# Editing a two-helix minibinder against an archaeal zinc-binding protein

The starting design is a 65-residue minibinder that lays two helices across a largely helical face of its target, a zinc-binding protein from Euryarchaeota.

Target sequence, possibly a single domain: MEYTKMTDEELSVLLLTCSGISHTGQLTTMTGNLLRCRNPLMVTRHLKLTSLERALEKELDTDEYLVAVDGCEECCAKKRMDLLGKIPDSYVVATREGIEKRGLEEPRYDEIECLCQAVARAVMREYDGASVRR

Starting binder: SIKEAIKRRLIRLMMILDELEDKLDEAEVDEEDKEEVEEIKKEIEEVMEEIKKYYRELEEEDEEN

Modelled complex:
Amino acid sequence: MEYTKMTDEELSVLLLTCSGISHTGQLTTMTGNLLRCRNPLMVTRHLKLTSLERALEKELDTDEYLVAVDGCEECCAKKRMDLLGKIPDSYVVATREGIEKRGLEEPRYDEIECLCQAVARAVMREYDGASVRR
Amino acid sequence: SIKEAIKRRLIRLMMILDELEDKLDEAEVDEEDKEEVEEIKKEIEEVMEEIKKYYRELEEEDEEN
């Protein structure tokens, strides 16, 4: 088992978001956008499921830490990864984090921040569990 | 309030970034427009820097209040 130093600068995250047109779908897209800007050394790539006509399988053939983010329990990103035989290293669902799906409304900033924090917690939990804690 | 104005600007910038990413995807299908692709990438980098700037301003407002 490889033991690695656990800093944001050393972990490369590929974020796959469902990115649908619904409120929570848009929320996953904006979360990816904010994390790429806020933590660019950690979140180095962001892929939207809605942009997938090209070669998702090839994009997921990578050593990057895979985080899948769905807006709701329809689990579109998770289902697509399952069809490709890929298991994300972390998986986050916005509605499981207390965010209400609101039809086609525009996301609010506080919802984006909430989801950003949920993604960060999921990455940090796996990071700590793999190297520092049991 | 100042914090609400910053939050609204961040939402707008993230929408602009998403539009630029879509524009980049379209431009990359047409490899004859390599100069356009580089221009769009530059615009994306500029918007990302603006988002980072406003996020830092929002954090500073939270610390002061």
């Amino acid at each position: 088992m490889e033991y690695t130093k656990m800093t944001d600068e050393e972990l490369s995250v590929l974020l796959l978001t469902c990115s649908g047109i619904s409120h929570t779908g848009q929320l996953t897209t904006m979360t990816g956008n904010l994390l790429r800007c806020r933590n660019p050394l950690m979140v180095t790539r962001h892929l939207k499921l809605t942009s997938l006509e090209r070669a998702l399988e090839k994009e997921l053939d990578t050593d990057e830490y895979l985080v899948a983010v769905d807006g709701c329990e329809e689990c579109c990103a998770k289902k697509r990864m399952d069809l490709l035989g890929k298991i994300p290293d972390s998986y986050v669902v916005a509605t499981r984090e207390g965010i209400e799906k609101r039809g086609l409304e525009e996301p609010r900033y506080d919802e984006i921040e909430c989801l950003c924090q949920a993604v960060a917690r999921a990455v940090m939990r796996e990071y700590d569990g793999a190297s520092v804690r049991r | 309030s100042i914090k609400e104005a910053i939050k609204r600007r961040l939402i707008r910038l993230m929408m602009i970034l998403d539009e630029l990413e879509d524009k980049l995807d379209e431009a990359e299908v047409d490899e004859e427009d390599k100069e356009e692709v580089e221009e769009i990438k530059k615009e994306i980098e500029e918007v990302m820097e603006e988002i980072k700037k406003y996020y830092r301003e929002l954090e500073e407002e939270d610390e002061e209040n």

The binder's first helix covers the target's Met30, Asn33, Leu34 and Tyr109, flanked by salt bridges to Arg36, Lys48 and Asp110. Its second helix reaches the target's Arg36, Cys37, Arg38 and Tyr109.

All structures and binding outcomes here come from evaluating computer models, not from experiments. Each variant edits the binder and is compared with the parent sequence, the best design so far.

## Variant 1: L58H

Leu58, on the second helix, rests against the target's Tyr109. With histidine there, the variant underperforms badly in silico. No reliable binding mode emerges, suggesting that the polar imidazole is a poor substitute for leucine beside this ring.

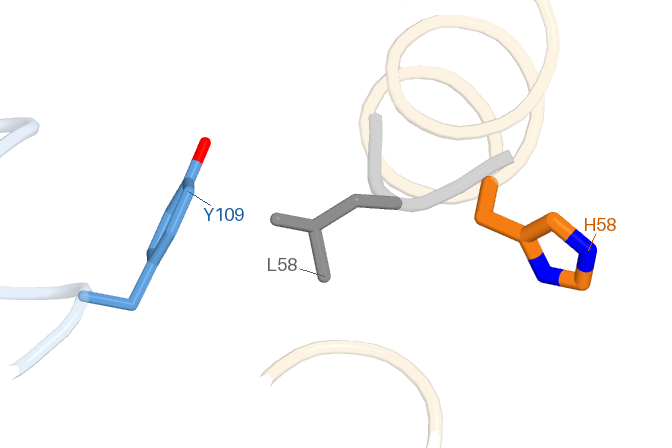
L58H overlaid on the parent's pose near target Tyr109, with the old side chain gray, the new one orange and target residues blue. The close-ups each come from a single predicted structure, whose polar contacts are dashed; some don't hold up in repeat predictions, and the text doesn't count them.

## Variant 2: L10V, D18E

On the first helix, Leu10 touches the target's Tyr109 and Asp18 pairs with its Lys48. The variant underperforms in silico. Val10 still reaches Tyr109, but Glu18 trades the salt bridge for contact with target Thr29. The binder's Lys7 and Met14 also lose polar contacts, so the helix may sit less snugly.

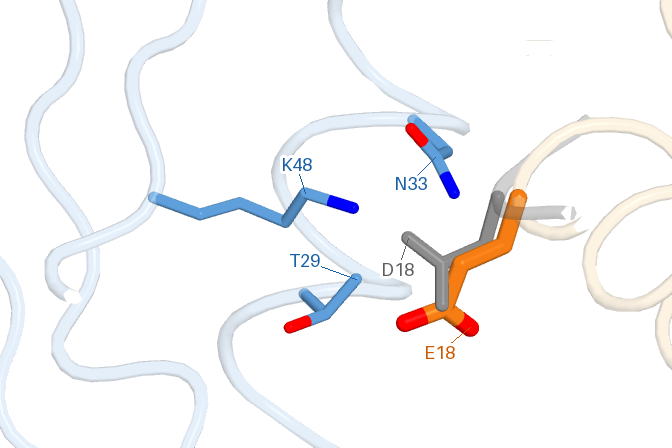
D18E with target Thr29, Asn33 and Lys48.

## Variant 3: D18E, Y55F

Asp18 pairs with target Lys48, while Tyr55 lies against target Arg38 and hydrogen-bonds to it. In silico, the parent sequence outperforms this pair. Glu18 bridges to Arg36 and Lys48, and Phe55 meets Leu34 and Cys37. However, the binder repositions, pulling Leu10 off Tyr109 and Met14 off Met30, which may outweigh the gains.

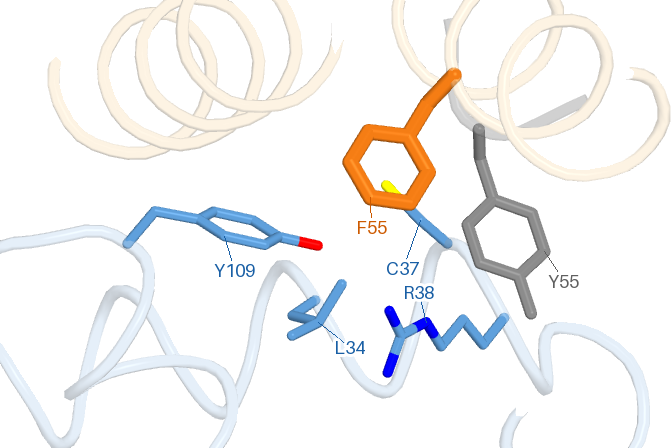
Y55F with target Leu34, Cys37, Arg38 and Tyr109, the old binder overlaid on the new pose.

## Variant 4: E21N

Glu21, on the first helix, forms a salt bridge with target Arg36. The variant outperforms in silico and becomes the parent sequence. Asn21 only grazes target Asn33, but binder Met14 gains contact with Tyr109. Giving up an exposed charge pair perhaps lets the hydrophobic center settle better.

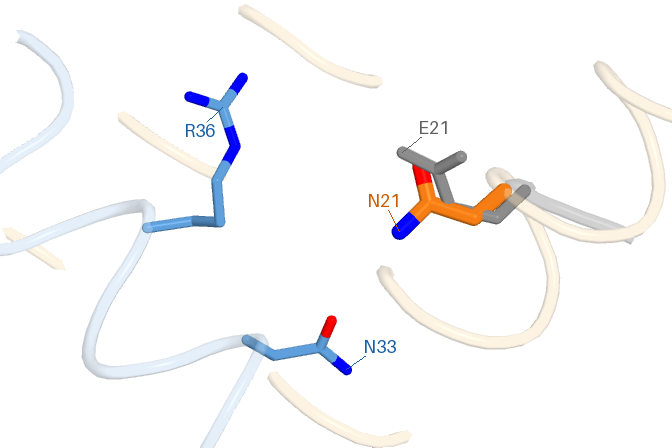
E21N with target Asn33 and Arg36.

## Variant 5: K7N, E28D

Lys7 lies along target Tyr109 and pairs with Asp110, whereas Glu28 has no lasting partner. The variant underperforms sharply in silico, with no dependable pose. Losing lysine's reach and charge is the likelier cause, though the edits are not tested separately.

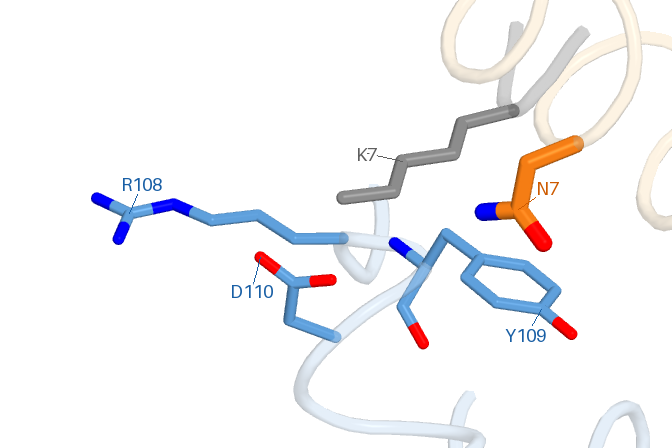
K7N overlaid on the parent's pose near target Arg108, Tyr109 and Asp110.

## Variant 6: I11T, D25E

Ile11 nestles among the target's Met30, Glu106 and Tyr109, while Asp25 makes no consistent contact. In silico, this combination underperforms by a wide margin. Glu25 gains a hydrogen bond to target Ser51, but Thr11 merely skims Tyr109 and its neighbors. A hydroxyl probably suits this greasy site poorly.

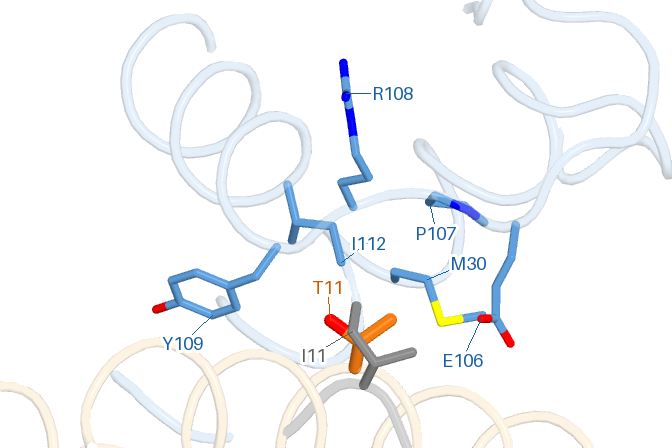
I11T with target Met30, Glu106, Pro107, Arg108, Tyr109 and Ile112.

## Variant 7: L17I, K52Q

Leu17 touches target Asn33, and in this parent Lys52 touches target Cys37. The variant underperforms in silico. Both contacts survive, and Gln52 adds a hydrogen bond to the Cys37 backbone, so the contacts do not explain the result. Isoleucine's lower helix propensity might contribute.

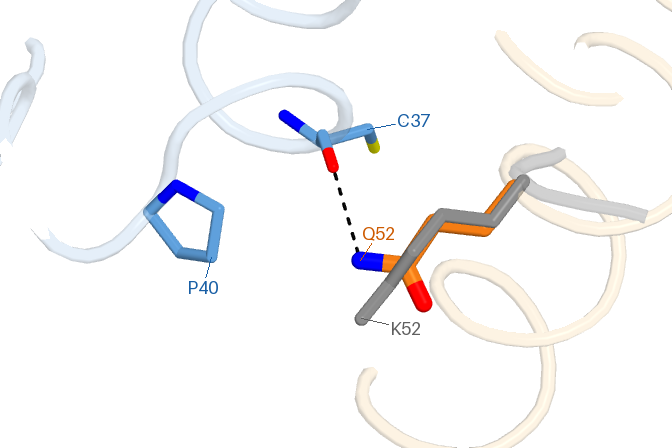
K52Q with target Cys37 and Pro40.

## Variant 8: V29N

Val29, on the first helix, has no regular contact with the target. The variant performs on par in silico, and the parent sequence stays. Asn29 finds no partner either, consistent with a position outside the main interface.

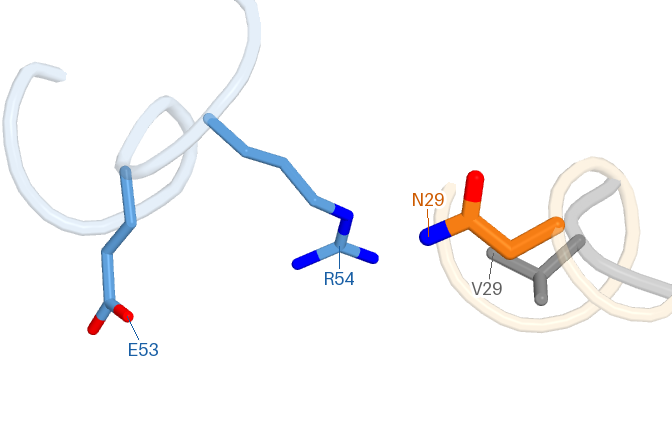
V29N with target Glu53 and Arg54.

## Variant 9: L10N, D22I

Leu10 leans on target Tyr109, and Asp22 pairs with target Lys48. Together the edits underperform heavily in silico. Asn10 leaves the interface, Ile22 meets Ser51 instead, and the binder moves, separating its Met14 from Met30. Losing either the nonpolar contact or the charge pair could be responsible.

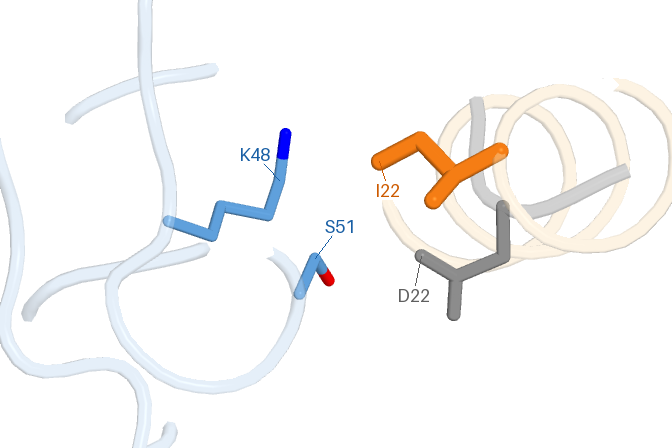
D22I with target Lys48 and Ser51.

## Variant 10: V29Y, Y55W

Val29 remains unengaged, while Tyr55 now rests on target Arg38 without a hydrogen bond. This variant outperforms in silico, and both edits are carried forward. Tyr29 finds no stable partner, and binder Lys52 leaves Cys37, but Trp55 spans Leu34 and Arg38. The broader indole plausibly explains the gain, although no variant isolates it.

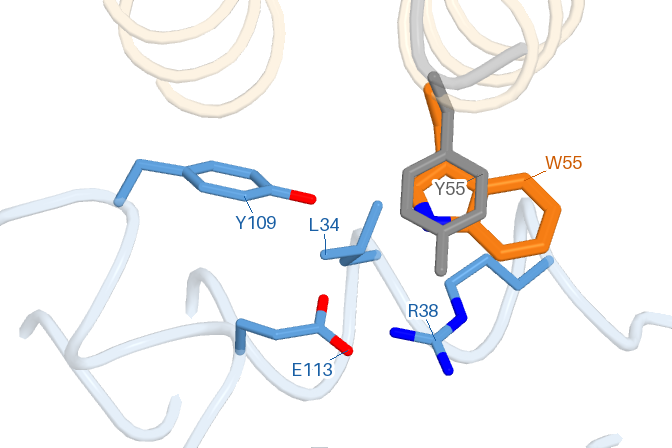
Y55W with target Leu34, Arg38, Tyr109 and Glu113.

## Variant 11: I11V, M14L, M15R, D25E

Ile11 contacts the target's Met30, Glu106 and Tyr109. Met14 sits among Met30, Leu34, Tyr109 and Ile112, with a backbone hydrogen bond to Asn33. Met15 touches Met30, and Asp25 brushes Ser51 and Arg54. The set outperforms in silico and becomes the parent sequence.

Val11 keeps isoleucine's partners, Leu14 fits among Met30, Asn33, Leu34 and Ile112, and Glu25 stays marginal. Arg15 retains Met30 while adding a hydrogen bond to Gln26 and a salt bridge to Glu106. Arginine's oily stem and charged tip seem suited to this border, but credit belongs to the whole set. Because Glu25 is tolerated here, I11T looks the likelier problem in variant 6.

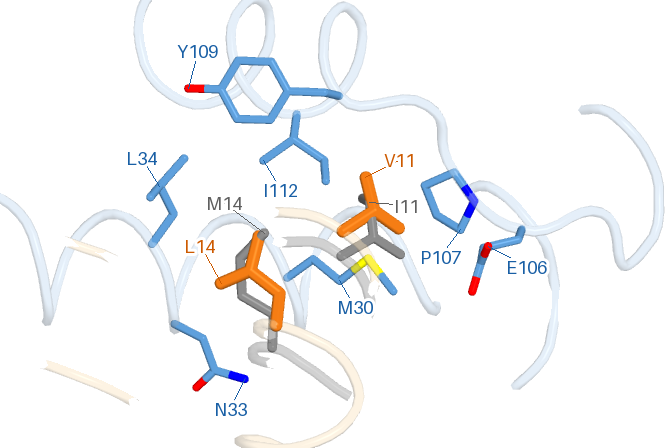
I11V and M14L with target Met30, Asn33, Leu34, Glu106, Pro107, Tyr109 and Ile112.

## Variant 12: D18G, K52V

Asp18 touches target Thr29 and pairs with Lys48, while Lys52 again rests on Cys37. In silico the result is roughly a tie, leaving the parent sequence in place. Val52 keeps the Cys37 contact, and Gly18 only brushes Asn33. The lost salt bridge appears dispensable, perhaps because binder Asp22 also pairs with Lys48.

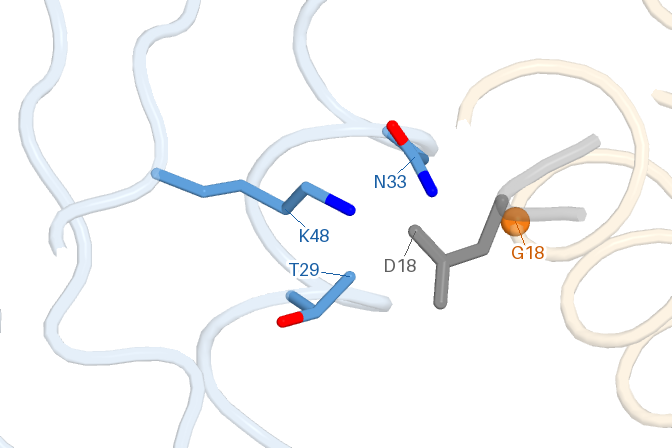
D18G with target Thr29, Asn33 and Lys48.

## Variant 13: K23E, E59M

Neither Lys23 on the first helix nor Glu59 on the second engages the target consistently. The variant matches the parent sequence in silico and is not adopted. Both new residues stay unengaged. Binder Arg15 loses its Gln26 and Met30 contacts, suggesting that these contribute little.

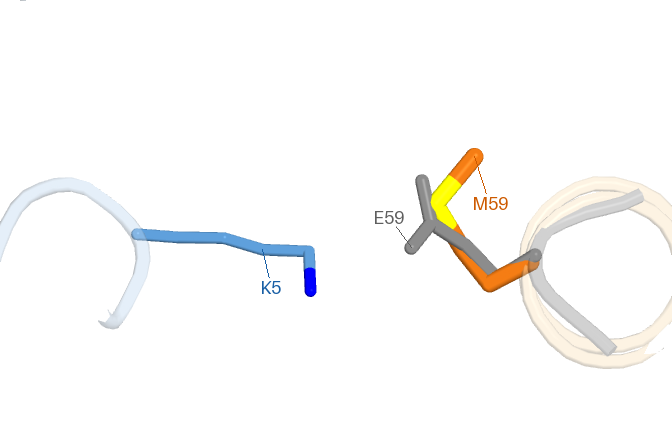
E59M with target Lys5.

## Variant 14: K7L, V11F, L17M, I51Y

Lys7 engages the target's Tyr109 and Asp110, Val11 its Met30, Glu106 and Tyr109, Leu17 its Asn33, and Ile51 its Cys37. The variant underperforms in silico. Phe11 and Met17 touch more of the target, and Tyr51 hydrogen-bonds to Arg38 and Tyr109. Yet Leu7 cannot pair with Asp110, and binder Leu58 leaves Tyr109. The added bulk may displace useful contacts.

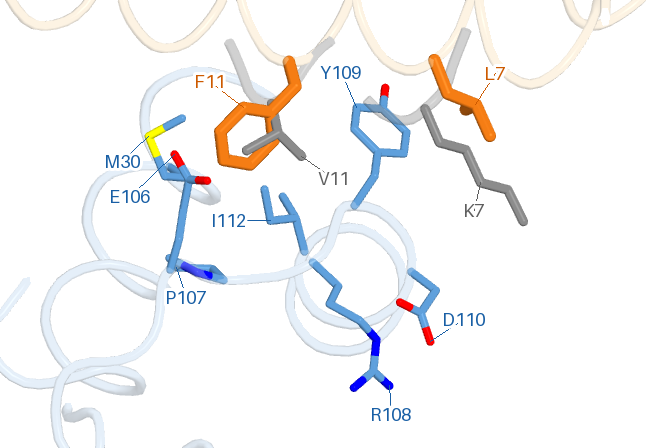
V11F and K7L with target Met30, Glu106, Pro107, Arg108, Tyr109, Asp110 and Ile112.

## Variant 15: L14N, L17K, D22E, Y29R

Leu14 fills the target's patch around Met30, Leu34 and Ile112. Leu17 touches Asn33, Asp22 pairs with Lys48, and Tyr29 grazes Arg54. The variant underperforms severely in silico, and its placement is uncertain. Burying a polar amide at position 14 is a plausible cause, and Lys17 might also be repelled by target Arg36.

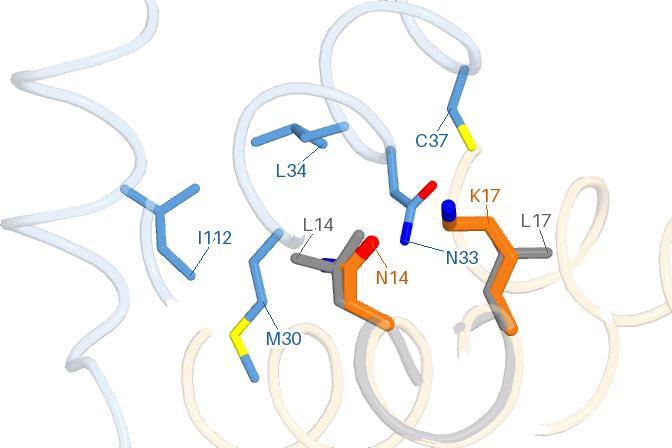
L14N and L17K overlaid on the parent's pose near target Met30, Asn33, Leu34, Cys37 and Ile112.

## Variant 16: L10I, D18G, E38Q, E57K

Leu10 meets target Tyr109, and Asp18 meets Thr29 and Lys48. The binder's Glu38 and Glu57 lack regular partners. In silico performance is essentially unchanged, so the parent sequence stands. Ile10 preserves the Tyr109 contact, Gly18 again skims Asn33, and Gln38 and Lys57 stay free. Position 10 apparently accepts another aliphatic residue of leucine's size.

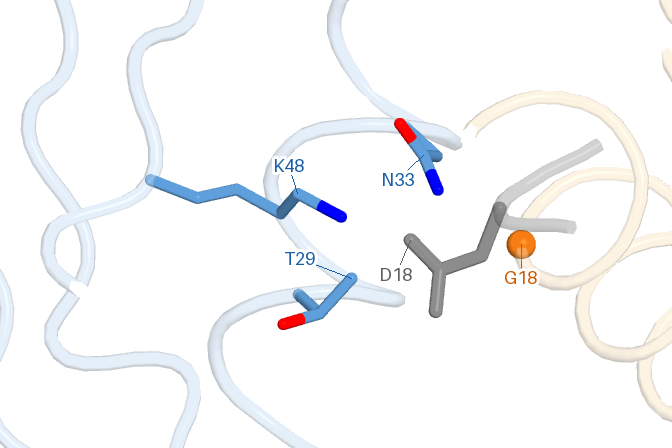
D18G with target Thr29, Asn33 and Lys48.

## Variant 17: L10Q, V11T, L14Q, D22Y

Leu10, Val11 and Leu14 together cover the target's Met30, Leu34, Tyr109 and Ile112, while Asp22 pairs with Lys48. The parent sequence far outperforms this variant in silico. No trustworthy pose is found, probably because the helix's hydrophobic face has become polar.

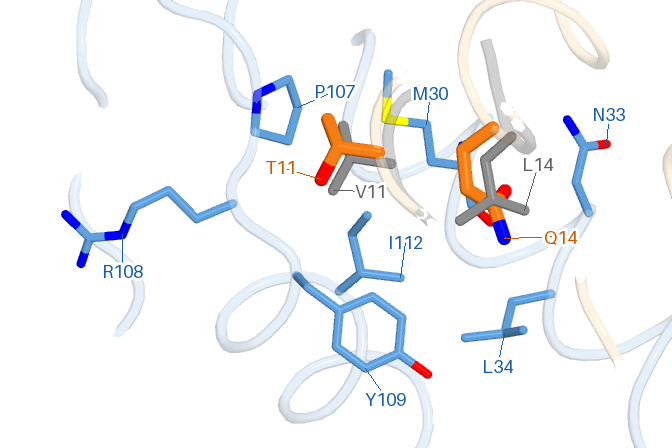
V11T and L14Q with target Met30, Asn33, Leu34, Pro107, Arg108, Tyr109 and Ile112.

## Variant 18: L14N, R15H, E25G, L58F

Leu14 occupies the target's central patch, and Arg15 reaches its Gln26, Met30 and Glu106. Glu25 skims Ser51 and Leu52, and Leu58 touches Tyr109. The variant underperforms greatly in silico, without a credible bound arrangement. L14N, shared with variant 15, is the leading suspect, though the other edits may contribute.

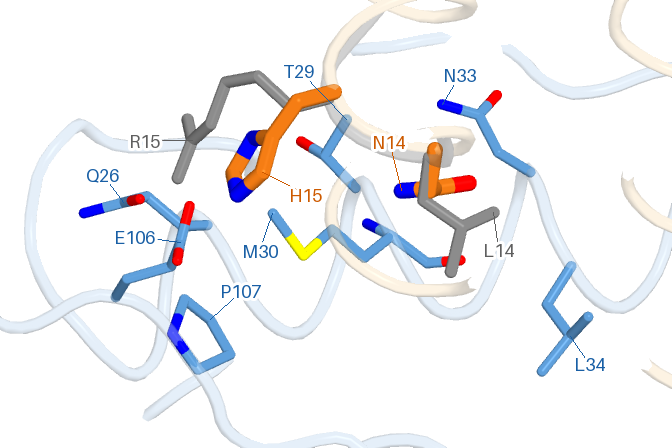
L14N and R15H overlaid on the parent's pose near target Gln26, Thr29, Met30, Asn33, Leu34, Glu106 and Pro107.

## The resulting design

Variant 11 is the best overall, carrying I11V, M14L, M15R, E21N, D25E, V29Y and Y55W. It far outperforms the starting design in silico, with a confidently predicted interface.

Final binder: SIKEAIKRRLVRLLRILDELNDKLEEAEYDEEDKEEVEEIKKEIEEVMEEIKKYWRELEEEDEEN

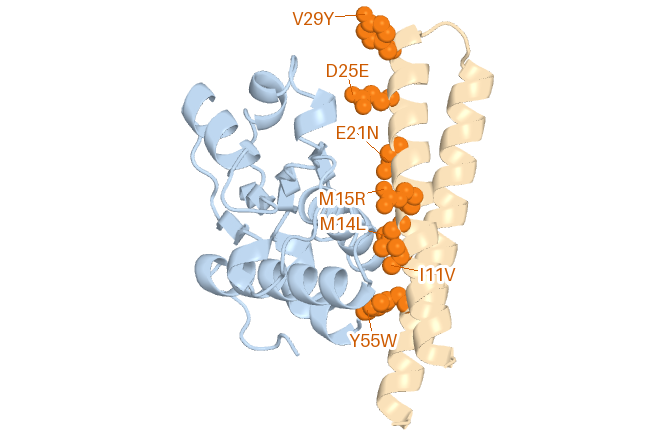
The final complex, with the target pale blue, the binder pale orange and side chains that differ from the start as orange spheres.

## What this target wants

The predictions favor aliphatic side chains over the target's Met30, Leu34, Tyr109 and Ile112. On the binder, that means leucine or isoleucine at 10, valine or isoleucine at 11, leucine or methionine at 14, and leucine at 58. Every variant placing a polar residue at these positions does much worse.

Around this center, the models favor Lys7 toward target Asp110, Arg15 toward Glu106, Asp22 toward Lys48 and Trp55 against Arg38, with Leu17 and Ile51 covering Asn33 and Cys37. Most of these preferences rest on combined edits.

Not every salt bridge appears worth keeping: binder position 21 does better as asparagine, and 18 tolerates glycine, although both variants with glutamate at 18 underperform. Positions 23, 38, 57 and 59 seem to matter little. Avoid adding bulk or hydrogen bonds at the expense of the close nonpolar fit around the target's Met30 and Tyr109.